Scientist: The target is an EndoU domain-containing protein from Bacillota, possibly just one domain of it: MLEQLEHTESFRENTVKHIFEGEVRRRQAKGYHYVNIEGTAGEAIPDTRVDLGNGVYEVDVKVNGVIKHAKSTIFPDTMSPQEVVDVINEAYNNREYIEGTRNTYSGTAKNGIKIDMFLDKNGKIISAFPSQNQ

The starting design is a 92-residue minibinder: QNIEVKEKDLAEFERNLKKNNPEAYREYRAYVKENGVGAETMKQAVEFLKEDLEPEDYERLSKAFSDAISSGSQDLFNDAMSDLLIMVQASQ

Co-folded model of the target and the binder:
């Protein structure tokens, strides 16, 4: 399923896993911004959900049972994984640097979702997630 | 040669390390208490982050700091610091 995703050439090798499954490194849960895939290590904690607009919400998550320190913003459940990749690429193509940050950029997809992203020194996407400000 | 760690970079590094990599931060703080802060400290900080970083990022950063220190180049050191600061800031 995730191996079949197309148009990921601007993503770092691990970015798909980071966004769609989440990761645990040194007992810290990271990522997990799309919840509508069965059998991932990630899990949203439903009673913590706050809607942000445009079908986007924020929620507490855990990955392999490790609670993530910060809430995750979640792409709408009505989007397929490929649609999530496509809107990330749309935002990436019109991204603007966020002043005062080391490496944070923001763009807006054609469907109106605002997406924040962290880029590495080569301009590859480390992570991308819906902005808290929809 | 005398390579300096810029105070603003150090403050940004420590703040983000504490926030995003708290176990590495504990190891780093223990090291600083014994050894102080200097160019070698930042090379050691990359070692504390080995399990937090992708292997490719660890290798790149480790080499970047080693090359900067062995050459005595402040410019190479500042480049390595900028790379490291990117990697410790990206936590989401």
């Amino acid at each position: 399923m995730l191996e079949q995703l197309e148009h990921t050439e601007s993503f770092r090798e691990n970015t798909v896993k980071h966004i769609f499954e989440g990761e645990v490194r040194r007992r810290q849960a990271k990522g997990y911004h799309y919840v509508n895939i069965e059998g991932t290590a990630g899990e949203a904690i439903p009673d913590t959900r706050v809607d942000l607009g445009n079908g986007v919400y924020e929620v507490d998550v855990k990955v392999n049972g490790v609670i993530k320190h910060a809430k995750s913003t979640i792409f709408p459940d009505t989007m397929s994984p490929q649609e999530v990749v496509d809107v990330i690429n749309e935002a990436y193509n019109n991204r603007e640097y966020i002043e005062g940050t080391r490496n944070t950029y923001s763009g807006t997809a054609k469907n109106g979702i605002k997406i924040d992203m962290f880029l590495d020194k080569n301009g590859k996407i480390i992570s991308a997630f819906p902005s808290q400000n929809q | 040669q005398n390579i300096e760690v810029k105070e603003k970079d150090l403050a940004e590094f420590e703040r983000n390390l504490k926030k995003n990599n708290p176990e590495a931060y504990r190891e780093y703080r223990a090291y600083v208490k014994e050894n102080g802060v200097g160019a070698e400290t930042m090379k050691q900080a990359v070692e504390f982050l080995k399990e937090d970083l992708e292997p490719e990022d660890y290798e790149r950063l480790s080499k970047a700091f080693s090359d900067a220190i062995s050459s005595g180049s402040q410019d190479l050191f500042n480049d390595a610091m900028s790379d490291l600061l990117i990697m410790v800031q990206a936590s989401q």

How does it sit?

Colleague: Every structure and binding outcome here comes from computation, not from experiment. The binder meets several target arginines with acidic side chains: Asp9 and Glu12 pair with Arg102, Glu27 and Glu51 with Arg26, Glu23 with Arg27, Glu54 with Arg25, and Asp57 with Arg12. On the binder's fifth helix, Leu85 and Ile86 rest against target Arg102, with Ile86 also reaching Asn103 and Lys121. The binder's tail lies against target Phe118, Ile126 and Phe129.

Scientist: Evaluate the substitution E40G: better binder, worse binder, or equivalent?

Colleague: Equivalent, by prediction. Binder position 40, in the third helix, makes no lasting contact with the target as either glutamate or glycine. The starting design remains our reference, the best so far.

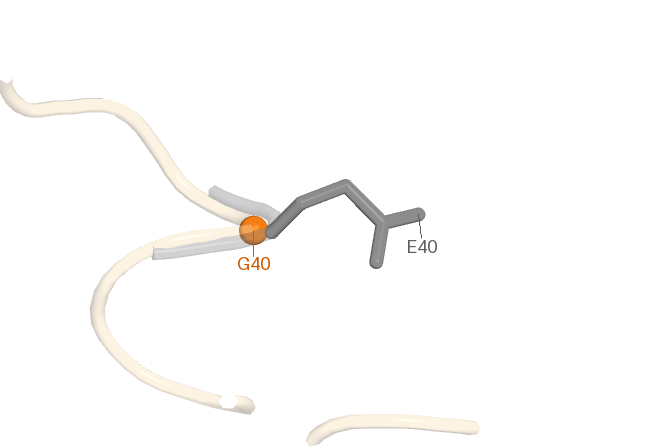
E40G has no target residue near enough to draw; close-ups show old side chains in gray, new ones in orange and target residues in blue. In every panel, a dashed line is a polar contact in that particular model; the text follows the consensus of the predictions, so the two can differ.

Scientist: Does E56S raise, lower or preserve binding?

Colleague: It is predicted to preserve it. Binder Glu56, in the fourth helix, sits near the like-charged target Glu13. Serine removes that pairing but makes no stable contact of its own, and the reference stays.

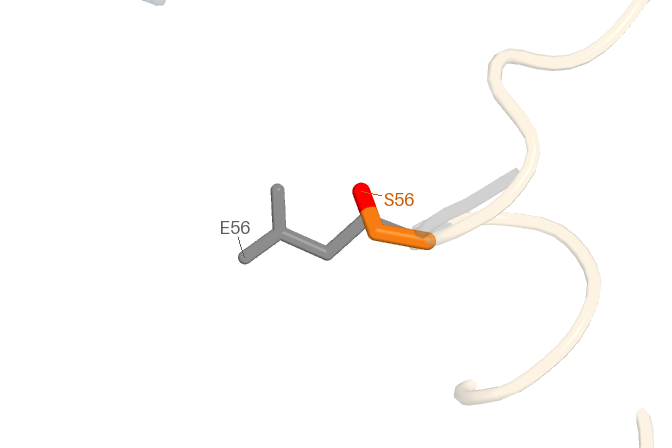
E56S, with no target residue close enough to show.

Scientist: Could S82N cost the binder some of its grip?

Colleague: No, the predicted grip tightens. Binder Ser82, in the fifth helix, only grazes target Arg102, whereas the longer asparagine hydrogen-bonds to it, plausibly because its amide oxygen can reach the arginine. Binder Asp83 and Ile86 also gain packing on target Lys121 and Asp120, respectively. This mutant becomes the reference.

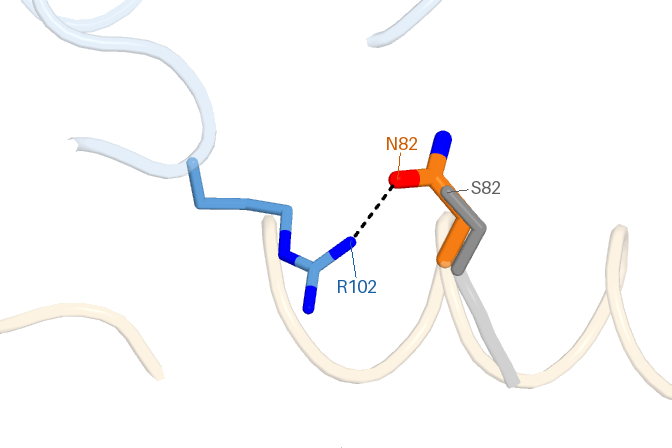
S82N beside target Arg102.

Scientist: How does Q92P compare: better, worse or equivalent?

Colleague: Equivalent in the model. The binder's last residue packs against target Phe118 and Phe129 and hydrogen-bonds through its backbone to His18 and Ser127. Proline keeps all that and adds a backbone bond to target His33, but other contacts go, including binder Asp83's salt bridge to target Lys121. It isn't adopted.

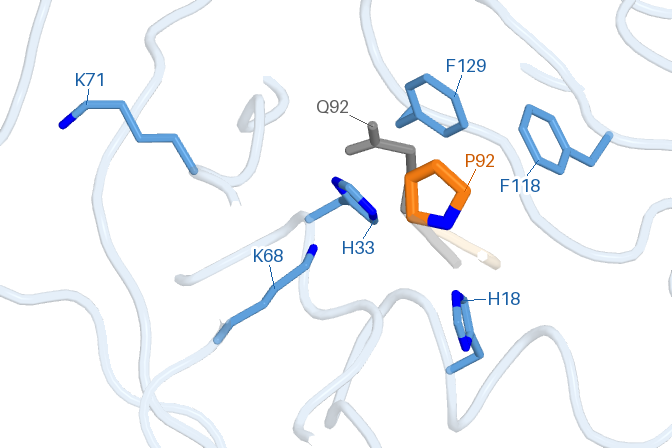
Q92P among target His18, His33, Lys68, Lys71, Phe118 and Phe129.

Scientist: Do E40G and Q92P together raise, lower or preserve binding?

Colleague: They preserve predicted binding, as each does alone. Binder Gly40 stays clear of the target, and Pro92 again trades contacts, reaching target His33 while the bridge to Lys121 disappears. The reference is unchanged.

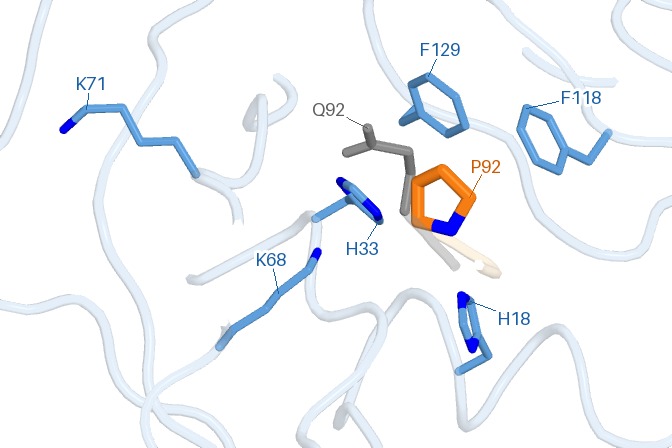
Q92P in the double mutant, with target His18, His33, Phe118 and Phe129 among its neighbours.

Scientist: Could E23W with E51P loosen the grip?

Colleague: Yes, the predicted grip loosens sharply, so neither is kept. Binder Glu23 and Glu51, in the second and third helices, both form salt bridges with target Arg26, and Glu23 also with Arg27. Tryptophan and proline merely lean on Arg26. Binder Glu27 loses its bridge too, and Leu53 its backbone bond to target Arg25. Lost charge pairing is a likely cause, and proline may distort the helix, but the two substitutions can't be separated.

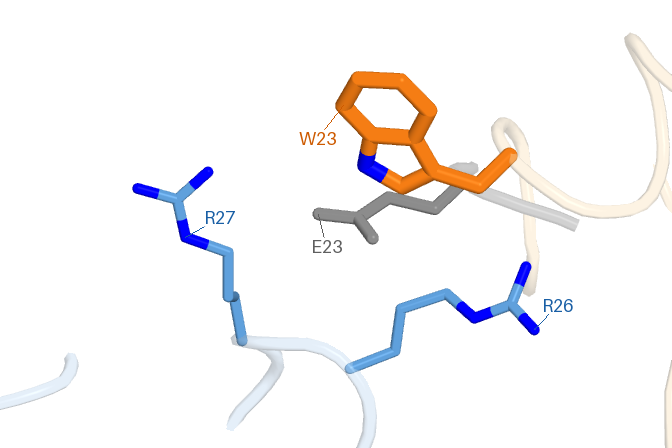
E23W next to target Arg26 and Arg27.

Scientist: Is N21H better, worse or equivalent?

Colleague: It is computed to be equivalent. This binder loop position only brushes target Lys30 with either side chain, so it seems peripheral. We keep Asn21.

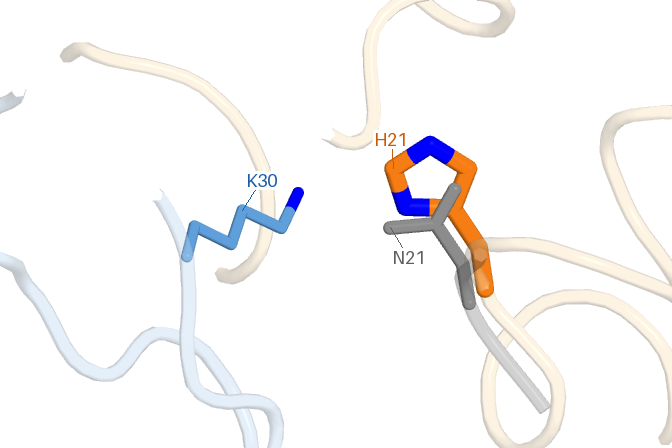
N21H near target Lys30.

Scientist: On the reference carrying Asn82, does E56S raise, lower or preserve binding?

Colleague: It again preserves predicted binding and isn't taken up. Serine ends the binder's like-charge encounter with target Glu13, which suggests that this repulsion costs little.

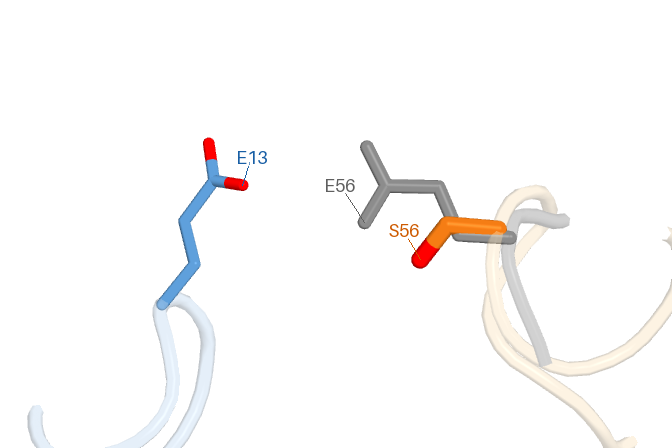
E56S with target Glu13.

Scientist: Could R60I cost some grip?

Colleague: Yes, a great deal in the prediction. Binder Arg60, in the fourth helix, lies near target Arg12 and Lys121, all positively charged. Isoleucine removes that apparent clash but hardly reaches Lys121, and binder Ile86 stops packing on that lysine. The contacts don't fully explain so large a drop; perhaps the arginine supports the binder's local structure. Arg60 stays.

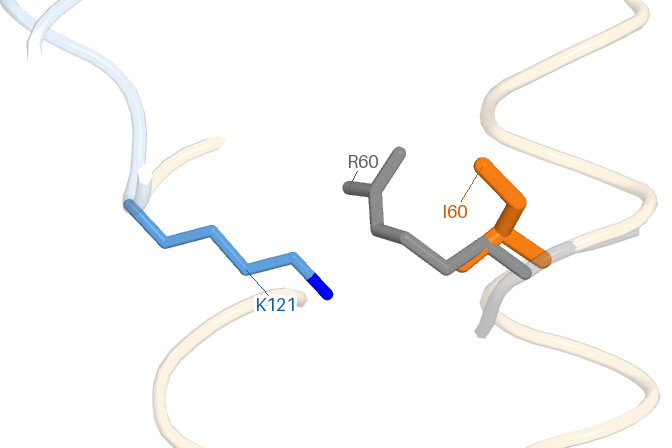
R60I beside target Lys121.

Scientist: Evaluate Q89S: better, worse or equivalent?

Colleague: A better binder, by prediction. Binder Gln89, late in the fifth helix, hydrogen-bonds to target Asn103 and Thr104 and packs on Phe118. Serine retains only the bond to Asn103. A smaller side chain may let the helix settle more comfortably, though the contacts alone don't account for the gain. Ser89 joins Asn82 in the new reference.

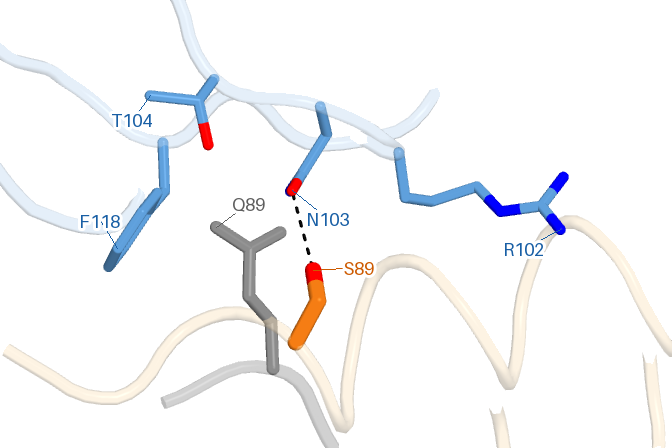
Q89S with target Arg102, Asn103, Thr104 and Phe118.

Scientist: What do E4P and E7P together do: raise, lower or preserve binding?

Colleague: They are expected to preserve it. The binder's opening loop and the start of its first helix hold these positions, and neither engages the target steadily before or after. The prolines aren't carried forward.

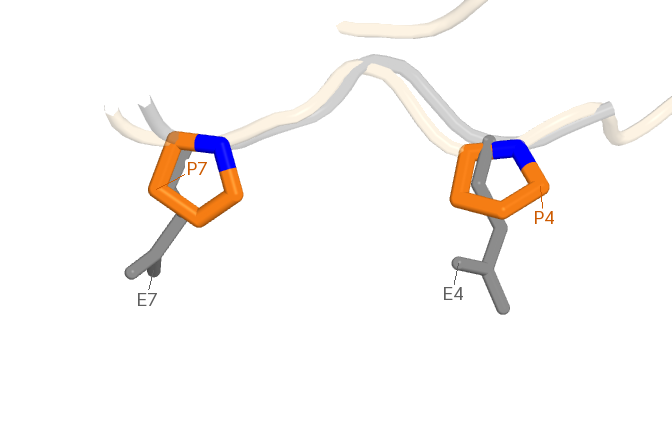
E4P and E7P, with no target residue within drawing range.

Scientist: Could F48I weaken the hold?

Colleague: Yes, the modelled hold weakens. Binder position 48, in the third helix, keeps its backbone hydrogen bond to target Arg26, but binder Glu23 and Glu51 lose their salt bridges to that arginine. The phenyl ring may brace the surrounding helices in a way that branched isoleucine can't. Phe48 remains.

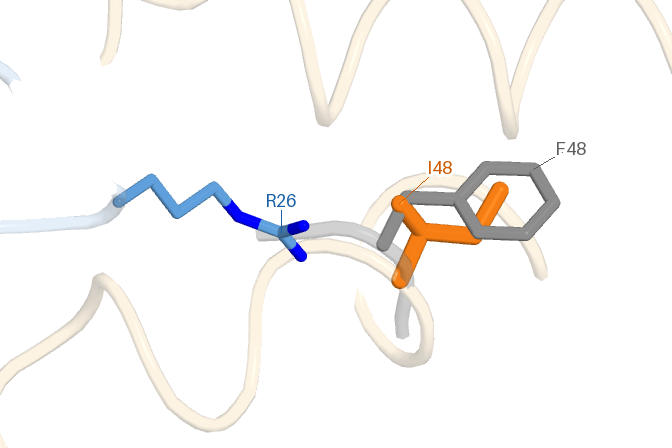
F48I alongside target Arg26.

Scientist: Is Q92N a better, worse or equivalent binder?

Colleague: Equivalent, as computed. Asparagine keeps the binder's terminal contacts and adds a backbone bond to target His33 and a hydrogen bond to Lys68. Extra bonds here don't necessarily help, and the reference stands.

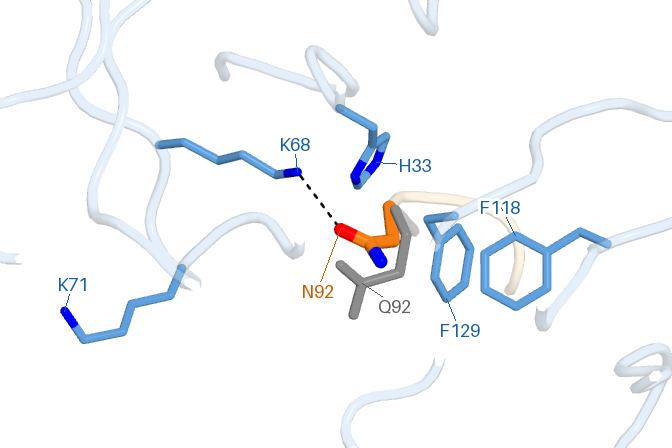
Q92N among target His33, Lys68, Lys71, Phe118 and Phe129.

Scientist: Does A24Q with I86S raise, lower or preserve binding?

Colleague: It lowers predicted binding greatly, and both are dropped. In the binder's second helix, Gln24 packs on target Arg26, which alanine only skims. In the fifth, Ile86 fits against target Arg102, Asn103, Asp120 and Lys121, while serine contacts only Asn103. Losing that nonpolar bulk is a plausible cause, but binder Asp52 also loses its bridge to target Arg26, so Gln24 may contribute.

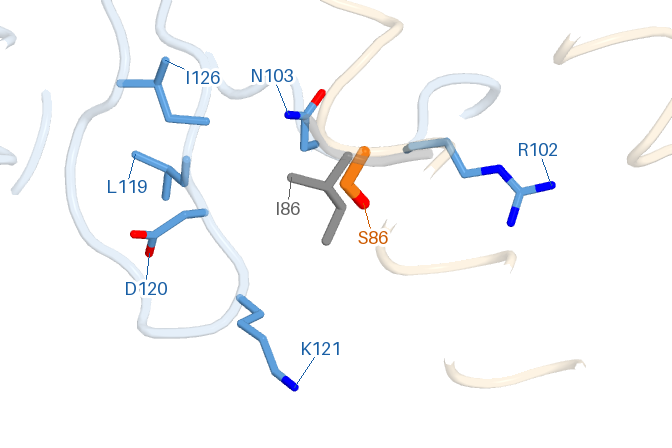
I86S with target Arg102, Asn103, Leu119, Asp120, Lys121 and Ile126.

Scientist: Could E12K with E51I cost some grip?

Colleague: Yes, the predicted grip is far weaker, and the model finds no reliable placement for the binder. In the reference, binder Glu12 pairs with target Arg102 and Glu51 with Arg26. Lysine would presumably repel the first arginine, and isoleucine offers the second no charge. Either or both could be responsible, and both glutamates stay.

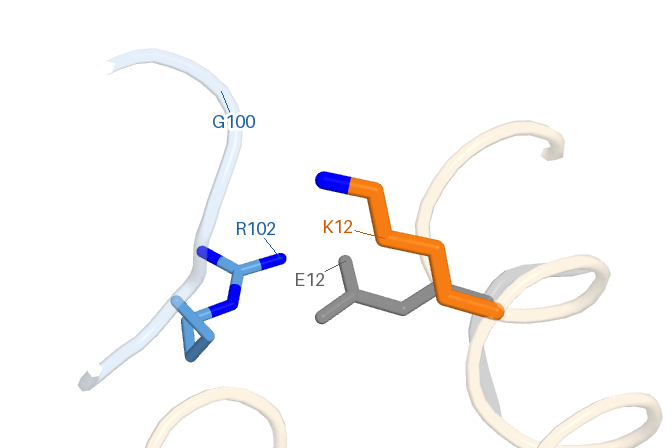
E12K near target Gly100 and Arg102.

Scientist: How about Q44K: better, worse or equivalent?

Colleague: Equivalent in the prediction. Binder position 44, in the third helix, has no persistent target contact either way. Binder Glu23 loses its bridge to target Arg26, apparently at little cost. We keep the reference.

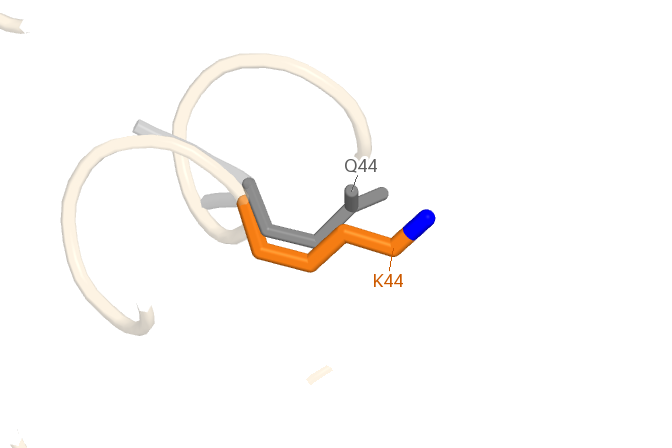
Q44K, with no target residue near enough to appear.

Scientist: Do A90G and Q92P together raise, lower or preserve binding?

Colleague: They raise predicted binding. In the binder's tail, Ala90 packs on target Phe118 and Ile126, whereas glycine scarcely meets Phe118. Pro92 adds its backbone bond to target His33, and binder Ser91 gains one to His18. Glycine's flexibility may let the tail lie better. Q92P alone makes no clear difference on an earlier reference, but A90G has no test by itself, so the credit goes to the pair. This mutant becomes the reference.

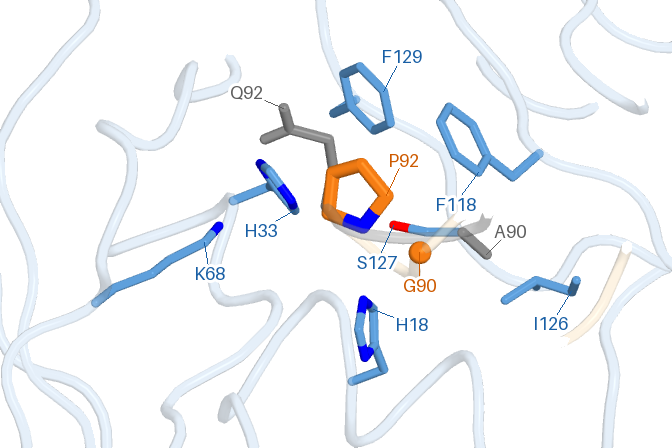
A90G and Q92P with target His18, His33, Lys68, Phe118, Ile126, Ser127 and Phe129.

Scientist: Could F48I with G90A loosen the grip?

Colleague: Yes, the computed grip loosens a lot, and neither is kept. Binder Ile48 retains the backbone bond to target Arg26, and Ala90 packs on Phe118 again. However, backbone bonds from binder Leu53 to target Arg25 and from Ser91 to His18 vanish. The latter fits the idea that glycine helps seat the tail, but F48I is already unfavorable alone, so the blame can't be apportioned.

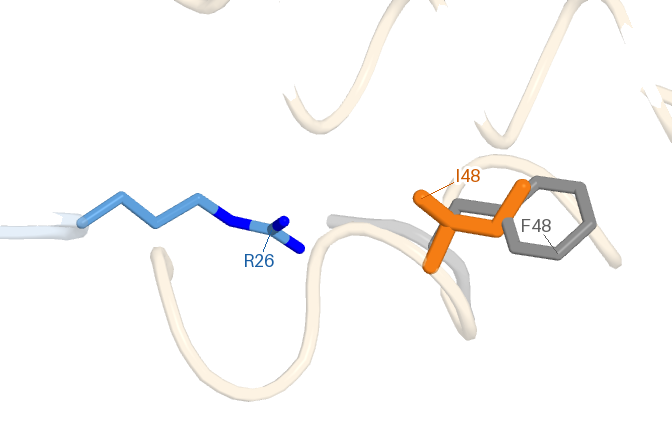
F48I in the double mutant, beside target Arg26.

Scientist: Which design comes out best overall?

Colleague: The one carrying S82N, Q89S, A90G and Q92P. It is predicted to bind far better than the start, with a confidently modelled interface: QNIEVKEKDLAEFERNLKKNNPEAYREYRAYVKENGVGAETMKQAVEFLKEDLEPEDYERLSKAFSDAISSGSQDLFNDAMNDLLIMVSGSP

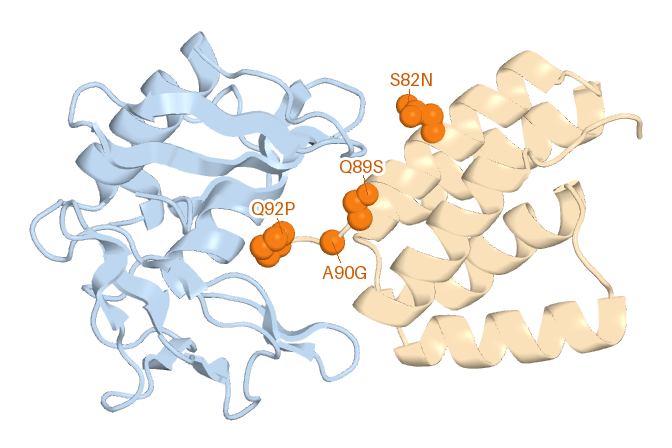
The whole final complex, with the target in pale blue, the binder in pale orange and the side chains that differ from the start as orange spheres.

Scientist: So what does this target want from a binder?

Colleague: The predictions favor acidic side chains facing its arginines: binder Asp9 and Glu12 at Arg102, and Glu23, Glu27, Glu51 and Asp52 around Arg26. Binder Glu54 and Asp57 pair with target Arg25 and Arg12, though no mutant tests them. The models also favor a hydrogen-bond acceptor at binder position 82 for target Arg102, a small polar residue at 89, and probably nonpolar bulk at 86. In the tail they prefer Gly90 together with Pro92, which rests on target Phe118 and Phe129 while the backbone bonds to His18, His33 and Ser127.

They argue against stripping or reversing the charges that face Arg26 and Arg102, although that evidence comes from double mutants. They also argue against isoleucine in place of binder Phe48 or Arg60, even though the first contacts the target through its backbone and the second looks repulsive. Binder positions 4, 7, 21, 40, 44 and 56 tolerate the substitutions tried, with no predicted gain.